The target was the prolyl 4-hydroxylase alpha subunit Fe(2+) 2OG dioxygenase domain-containing protein from Gammaproteobacteria, or possibly one domain of it: MALNVKTRILFYSKRLSIYLVRYPEGHKVVPHVDMVSEGRLYKLNCVLVKPKTGGEFTCEKNVFNLFGRVILFRPDLYQHRVSKIERGNRWLLSFALTQN

The binder was a nanobody, numbered sequentially along the chain shown: QVQLQESGGGLVQTGGSLRLSCKASGRSIKDLNIAWSRQAPGKQREFVASIGRFPPLMYYSGSVKGRFTVSRDNAKETVYLQMNDLKPEDSAVYYCAASDGNPPPAFSDDFYYWGRGTQVTVSS

Every structure and every effect on binding described here came from a prediction model, not from a laboratory test.

## Mutant Y112F

Carrying Y112F, the binder was predicted to bind about as well as the incumbent, here the starting design, which therefore stood. Tyr112, in CDR3, had only grazed the target's Asn4. Phe112 rested instead on the target's Ala2. One light contact at the rim was exchanged for another, which probably explains the small effect of losing the hydroxyl.

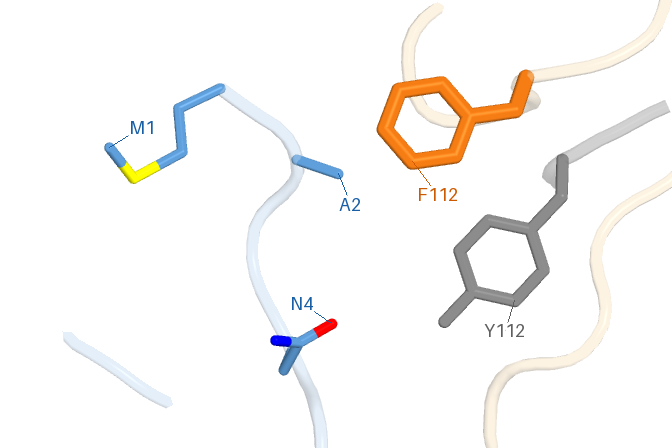
Y112F, with the old side chain in gray, the new one in orange and the target's Met1, Ala2 and Asn4 in blue. Each close-up shows one of several predicted models, with close polar atoms joined by dashes; the text goes by what most predictions agree on, which may be fewer bonds.

## Mutant P55L, P56G, D109R, D110M

Consider P55L, P56G, D109R and D110M, which together were predicted to worsen binding greatly; the incumbent stood. In CDR2, Pro55 had lain against the target's Tyr12 and Tyr19, with Pro56 brushing Tyr12. In CDR3, Asp109 and Asp110 had lightly touched the loop around the target's Asn4, and Asp110 also reached His27. The model could not place the mutant reliably, so its new contacts are unknown. Losing two acidic side chains beside a histidine may have contributed, but no single substitution can be blamed.

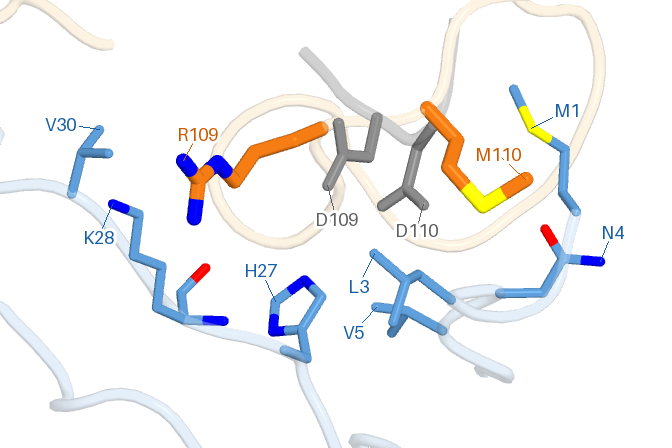
D109R and D110M, laid onto the earlier design's pose, near the target's Asn4, Val5, His27 and Lys28.

## Mutant P55V

For this binder, P55V was predicted to help binding by a large margin, and the mutant became the incumbent. Pro55 had touched both Tyr12 and Tyr19, on neighbouring strands of the target; Val55 kept only Tyr12. The substitution stood alone, so the predicted gain belongs to it, yet the contacts do not explain it: the new residue touched less of the target, not more.

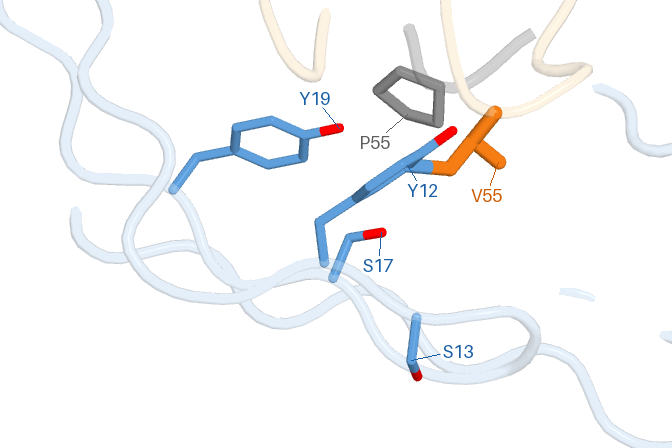
P55V beside the target's Tyr12, Ser13, Ser17 and Tyr19.

## Mutant F54D, V55I, Y59D, P104V

Carrying F54D, V55I, Y59D and P104V, the binder was predicted to bind far worse than the incumbent, which was retained. Phe54 had lain across the target's Ile9 and Tyr12, Val55 against Tyr12, and Tyr59 against Asp34; Pro104 had merely grazed Thr7. No trustworthy pose emerged for the mutant. A likely contributor was Y59D, which would set one negative charge near another, the target's Asp34, but the four effects cannot be separated.

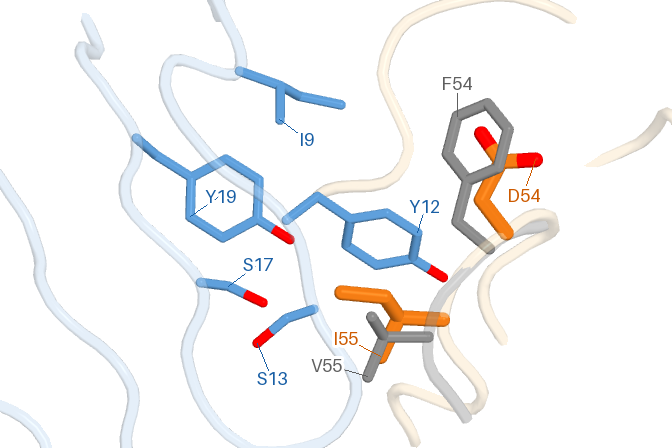
F54D and V55I, laid onto the earlier design's pose, near the target's Ile9, Tyr12 and Tyr19.

## Mutant L57R, A106F

Consider L57R and A106F, which together were predicted to improve binding, and so were carried forward. Leu57, in CDR2, had rested on the target's Leu41. Arg57 covered both Leu41 and Val36, perhaps because its chain is longer. In CDR3, Ala106 had grazed the target's His32, while Phe106 held no lasting contact. Met58 also lost its contact with the target's Ser37. The contacts point towards L57R, but the pair was never split.

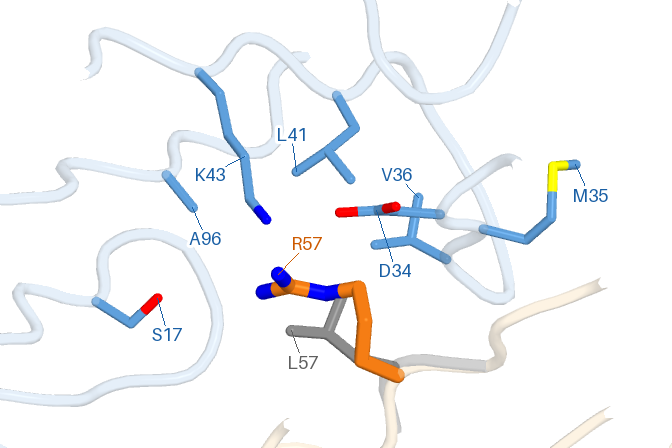
L57R near the target's Asp34, Val36, Leu41 and Lys43.

## Mutant F106Y, F107L

For this binder, F106Y and F107L together were predicted to be binding-neutral, and the incumbent was kept. Phe106 had made no lasting contact; Tyr106 brushed the target's Tyr23. Phe107 had lain against Val29, in a loop of the target, and Leu107 lost that contact. The contact lost at position 107 therefore appeared to cost little, unless the change at 106 offset it.

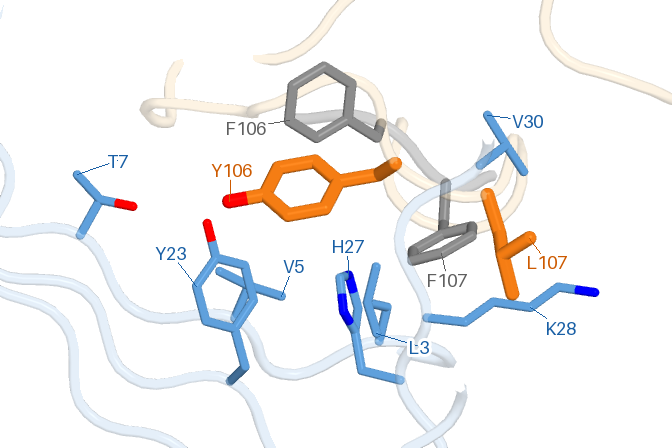
F106Y and F107L near the target's Tyr23, His27, Lys28 and Val30.

## Mutant S28T

Carrying S28T, the binder was predicted to bind much like the incumbent, which stayed in place. Residue 28 lies in CDR1 and had no lasting contact with the target, either as serine or as threonine. The two side chains are both small and carry a hydroxyl, so a change this mild, away from the interface, would be expected to matter little.

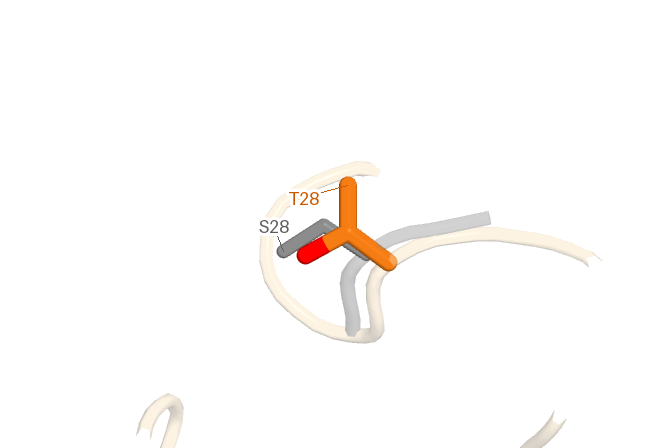
S28T, with no target residue close enough to be drawn.

## Mutant F54P, Y59R

Consider F54P and Y59R, which together were predicted to worsen binding greatly, leaving the incumbent unchanged. Pro54 still touched the target's Ile9 and Tyr12, as Phe54 had. Arg59 stayed against the target's Asp34 and gained a salt bridge with it, but it also sat near Lys43, as Arg57 now did. Arg57 lost its contact with Val36, and Asn102 lost Thr7. Repulsion between these arginines and the target's lysine may have outweighed the salt bridge, though F54P could also have played a part.

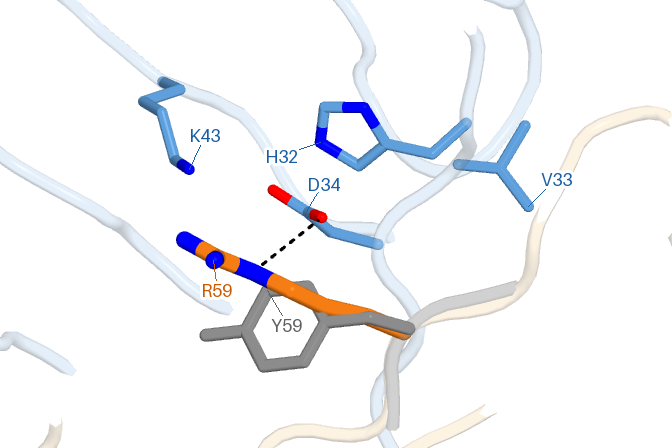
Y59R near the target's His32, Val33, Asp34 and Lys43.

## Mutant R57T, Y59H, P104S, D110F

For this binder, R57T, Y59H, P104S and D110F together were predicted to hinder binding severely, and the incumbent held. Arg57 had covered the target's Val36 and Leu41, Tyr59 had lain on Asp34, Pro104 on Tyr19 and Asp110 on Val5. The mutant's pose was too uncertain to interpret. Threonine is shorter than arginine and probably covered Val36 and Leu41 less well, but the shares of the four substitutions remain unknown.

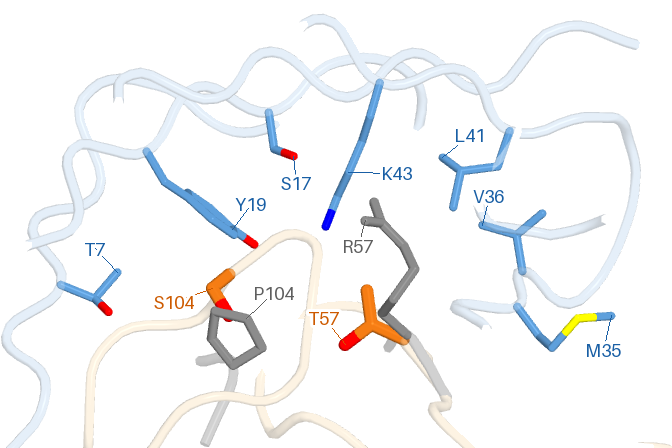
R57T and P104S, laid onto the earlier design's pose, near the target's Tyr19, Val36 and Leu41.

## Mutant V55Y, R57M, M58V, D109E

Carrying V55Y, R57M, M58V and D109E, the binder was predicted to bind far worse than the incumbent, which was kept. Three of these residues are consecutive in CDR2: Val55 had met the target's Tyr12, Arg57 had covered Val36 and Leu41, and Met58 had lain on Met35 and Val36 while its backbone hydrogen-bonded to that of Met35. In CDR3, Asp109 had only brushed Leu3 and Asn4. The model settled on no reliable pose. Tyrosine's bulk at position 55 may have disturbed the loop, but this is untested in isolation.

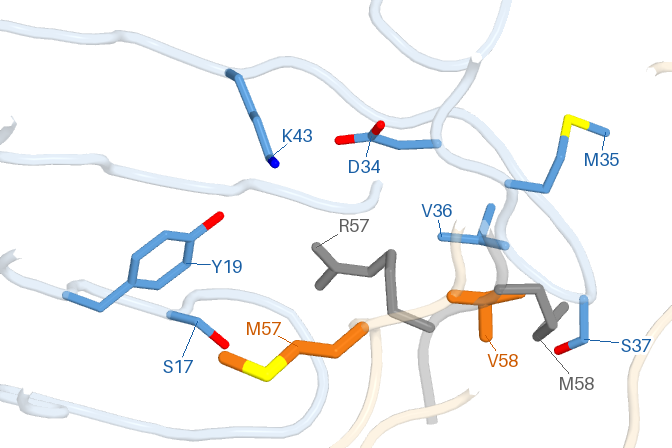
R57M and M58V near the target's Met35, Val36, Ser37 and Lys43.

## Mutant Y59D, P103S

Consider Y59D and P103S, which together were predicted to worsen binding greatly; the incumbent remained. Tyr59 had rested on the target's Asp34, while Pro103 had lightly touched Thr7, Ile9 and Tyr19. The mutant's contacts could not be read with confidence. Like charges at Asp59 and the target's Asp34 offer a plausible reason, although P103S was not tested separately.

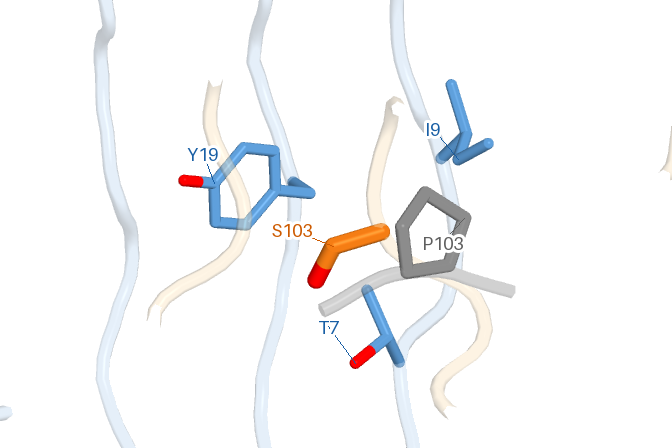
P103S near the target's Thr7, Ile9 and Tyr19.

## Mutant R57Q, F106R, F107L, D110E

For this binder, R57Q, F106R, F107L and D110E together were predicted to hinder binding severely, so the incumbent stood. Arg57 had covered the target's Val36 and Leu41, Phe107 had met Val29, and Asp110 had met Val5; Phe106 had no lasting contact. No dependable pose was obtained. F107L had been tolerated alongside F106Y, so suspicion falls more on the other three, without choosing among them.

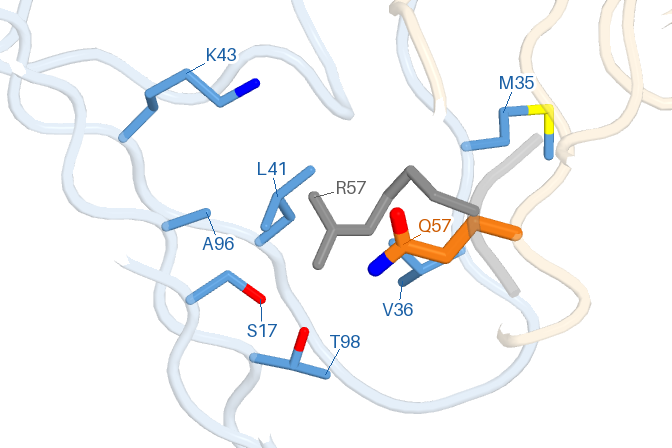
R57Q near the target's Val36, Leu41, Lys43 and Thr98.

## Mutant F54R, N102D

Carrying F54R and N102D, the binder was predicted to bind about as well as the incumbent, which was retained. Arg54 only skimmed the target's Ile9 and Tyr12, where Phe54 had rested firmly. Asn102 had touched Thr7 and Ile9, with its side chain hydrogen-bonded to the backbone of Thr7; Asp102 kept only Ile9. Pro103 moved more firmly onto Thr7, which may have compensated in part.

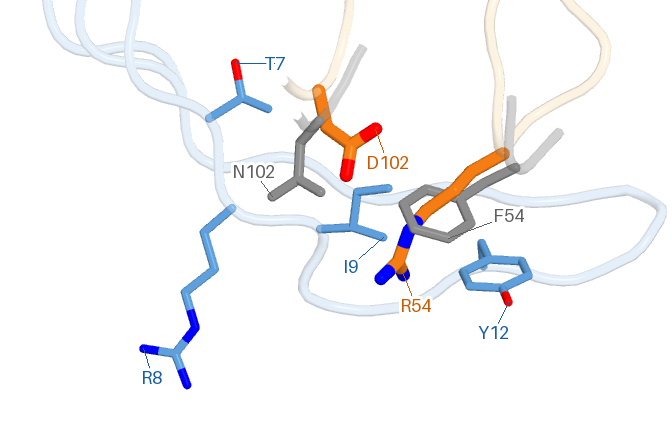
F54R and N102D near the target's Thr7, Arg8, Ile9 and Tyr12.

## Mutant P103L, P104I

Consider P103L and P104I, which together were predicted to leave binding roughly unchanged, and the incumbent stayed. Leu103 lay more firmly on the target's Thr7 and Tyr19 than Pro103 had, but Ile104 lost the contact Pro104 had made with Tyr19. Phe107 also left Val29. The gain and losses may have balanced, with one nonpolar side chain taking over from another at Tyr19.

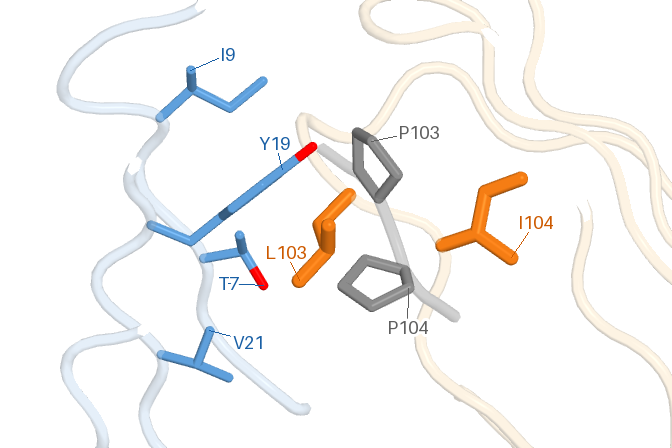
P103L and P104I near the target's Thr7, Ile9, Tyr19 and Val21.

## Mutant F107R, D109N

For this binder, F107R and D109N together were predicted to hinder binding severely, and the incumbent was kept. Phe107 had lain on the target's Val29, and Asp109 had brushed Leu3 and Asn4. The mutant's pose was unreliable. Both substitutions made CDR3 more positive near the target's Lys28, a plausible source of repulsion, but their effects were not separated.

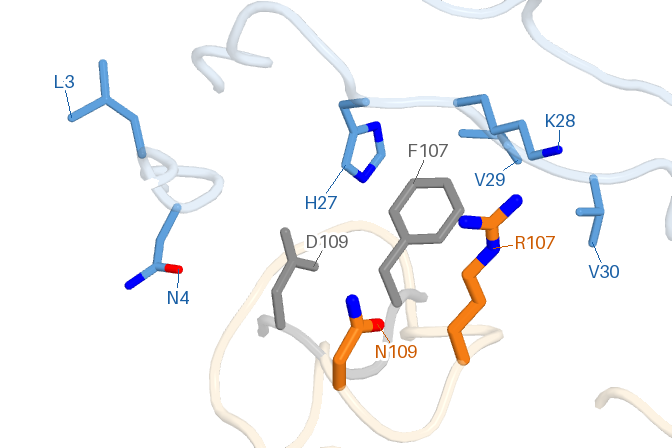
F107R and D109N near the target's Asn4, His27, Lys28 and Val29.

## Mutant P105L, F107L

Carrying P105L and F107L, the binder was predicted to bind better than the incumbent, and it took over that place. Pro105 had made no lasting contact; Leu105 lightly touched the target's Val5. Position 107 moved from Val29 to His27 in the same target loop. A flexible nonpolar side chain near Val5 may have helped, though the gain belongs to the pair.

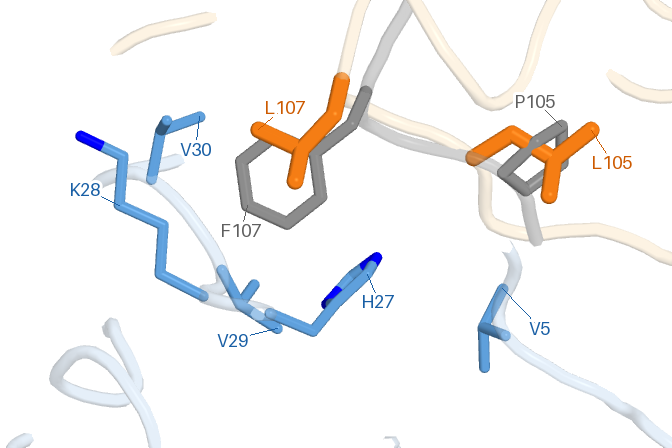
P105L and F107L near the target's Val5, His27, Lys28 and Val29.

## Mutant L107S, D110W

Consider L107S and D110W, which together were predicted to worsen binding greatly, leaving the incumbent in place. Leu107 had rested on the target's His27, and Asp110 had hydrogen-bonded to the same residue. The model gave no pose worth interpreting. Tryptophan cannot replace aspartate's negative charge beside His27, and serine is smaller than leucine; either change could have contributed.

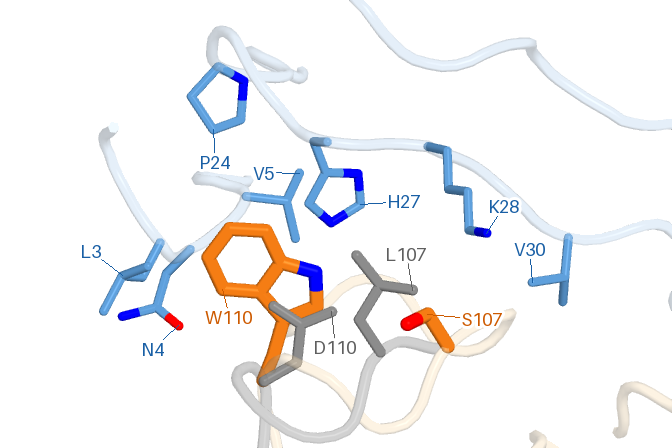
L107S and D110W, laid onto the earlier design's pose, near the target's Asn4, Val5, His27 and Lys28.

## Mutant P56D, G101D, N102D, P103G

For this binder, P56D, G101D, N102D and P103G together were predicted to help binding, and the mutant became the incumbent. Pro56 and Gly101 had made no lasting contact. The side chain of Asp56 now hydrogen-bonded to the target's Ser37, including its backbone, and that of Asp101 did the same with Thr7. Asp102 hydrogen-bonded through its backbone to Thr7 and Tyr19, and through its side chain to the backbone of Ile9. Gly103 added a backbone hydrogen bond to Thr7. Aspartate can form side-chain hydrogen bonds that proline and glycine cannot, a likely reason for the gain, though the four were not tested apart.

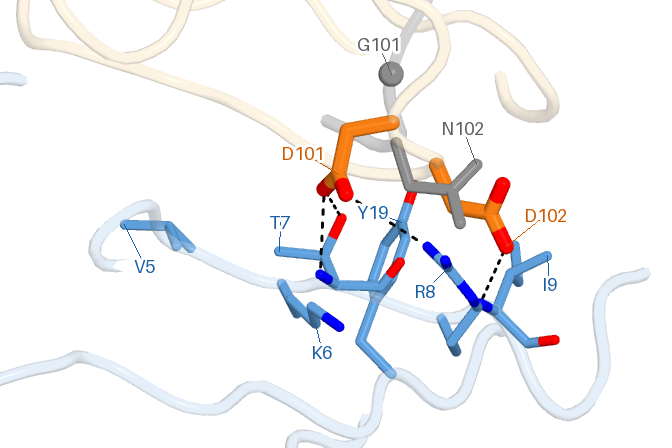
G101D and N102D near the target's Lys6, Thr7, Arg8, Ile9 and Tyr19.

## Mutant R57G

Carrying R57G, the binder was predicted to bind far worse than the incumbent, which stood. Arg57 had covered the target's Val36 and Leu41; Gly57 barely reached Met35. Neighbouring Asp56 also lost its contacts with Ser37. As the only substitution, R57G accounts for the predicted loss, probably because glycine has no side chain to cover those nonpolar residues.

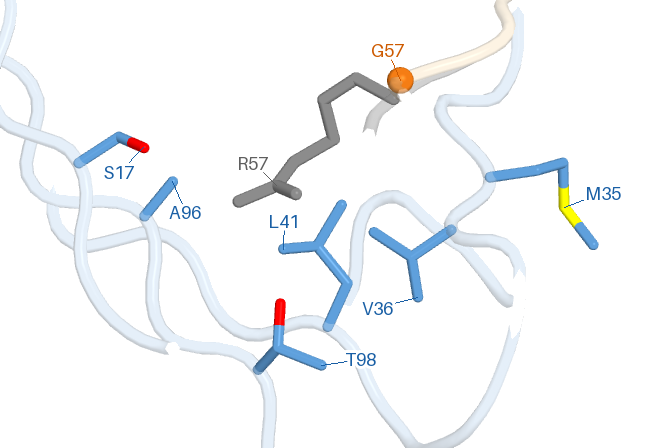
R57G near the target's Met35, Val36, Leu41 and Ala96.

## The final design

The best design was the mutant carrying P55V, P56D, L57R, G101D, N102D, P103G, P105L, A106F and F107L, predicted to bind far better than the starting design: QVQLQESGGGLVQTGGSLRLSCKASGRSIKDLNIAWSRQAPGKQREFVASIGRFVDRMYYSGSVKGRFTVSRDNAKETVYLQMNDLKPEDSAVYYCAASDDDGPLFLSDDFYYWGRGTQVTVSS

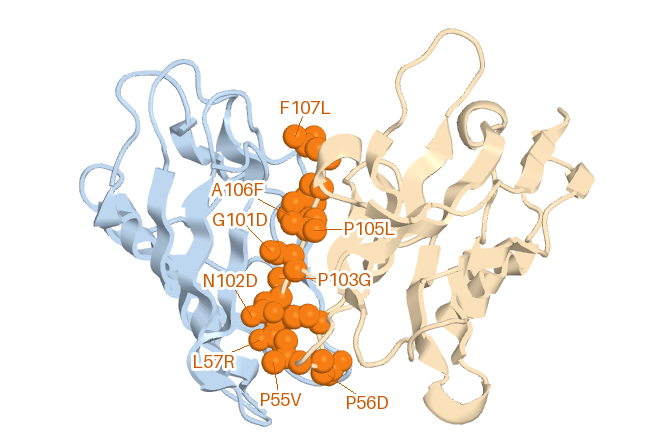
The whole final complex, with the target in pale blue, the binder in pale orange and the side chains that differ from the start as orange spheres.

## What this target wants from a binder

The predictions favor a CDR2 that follows the target's stretch from Val33 to Ser37. Valine at position 55 is the clearest gain, since it was tested alone. Position 57 needs a side chain long enough to cover Val36 and Leu41: arginine served well, and glycine alone was predicted to be very costly. Tyrosine at 59 is best kept against Asp34, as aspartate, arginine and histidine all appeared in failing combinations. Met58 and Tyr60 add backbone hydrogen bonds to Met35 and Val33.

In CDR3, small polar or flexible residues at 101 to 103 suit Thr7 and Ile9, and aspartate at 56 suits Ser37, though these gains arrived together. Leucine fits at 105 and 107, near Val5 and His27. Aspartate at 110, bonded to His27, is best left alone: every replacement tried came in a failing group. Arginine at 106 or 107, near Lys28, is best avoided, with the same doubt. Positions 28 and 112 tolerated their conservative changes, so they offer less to gain.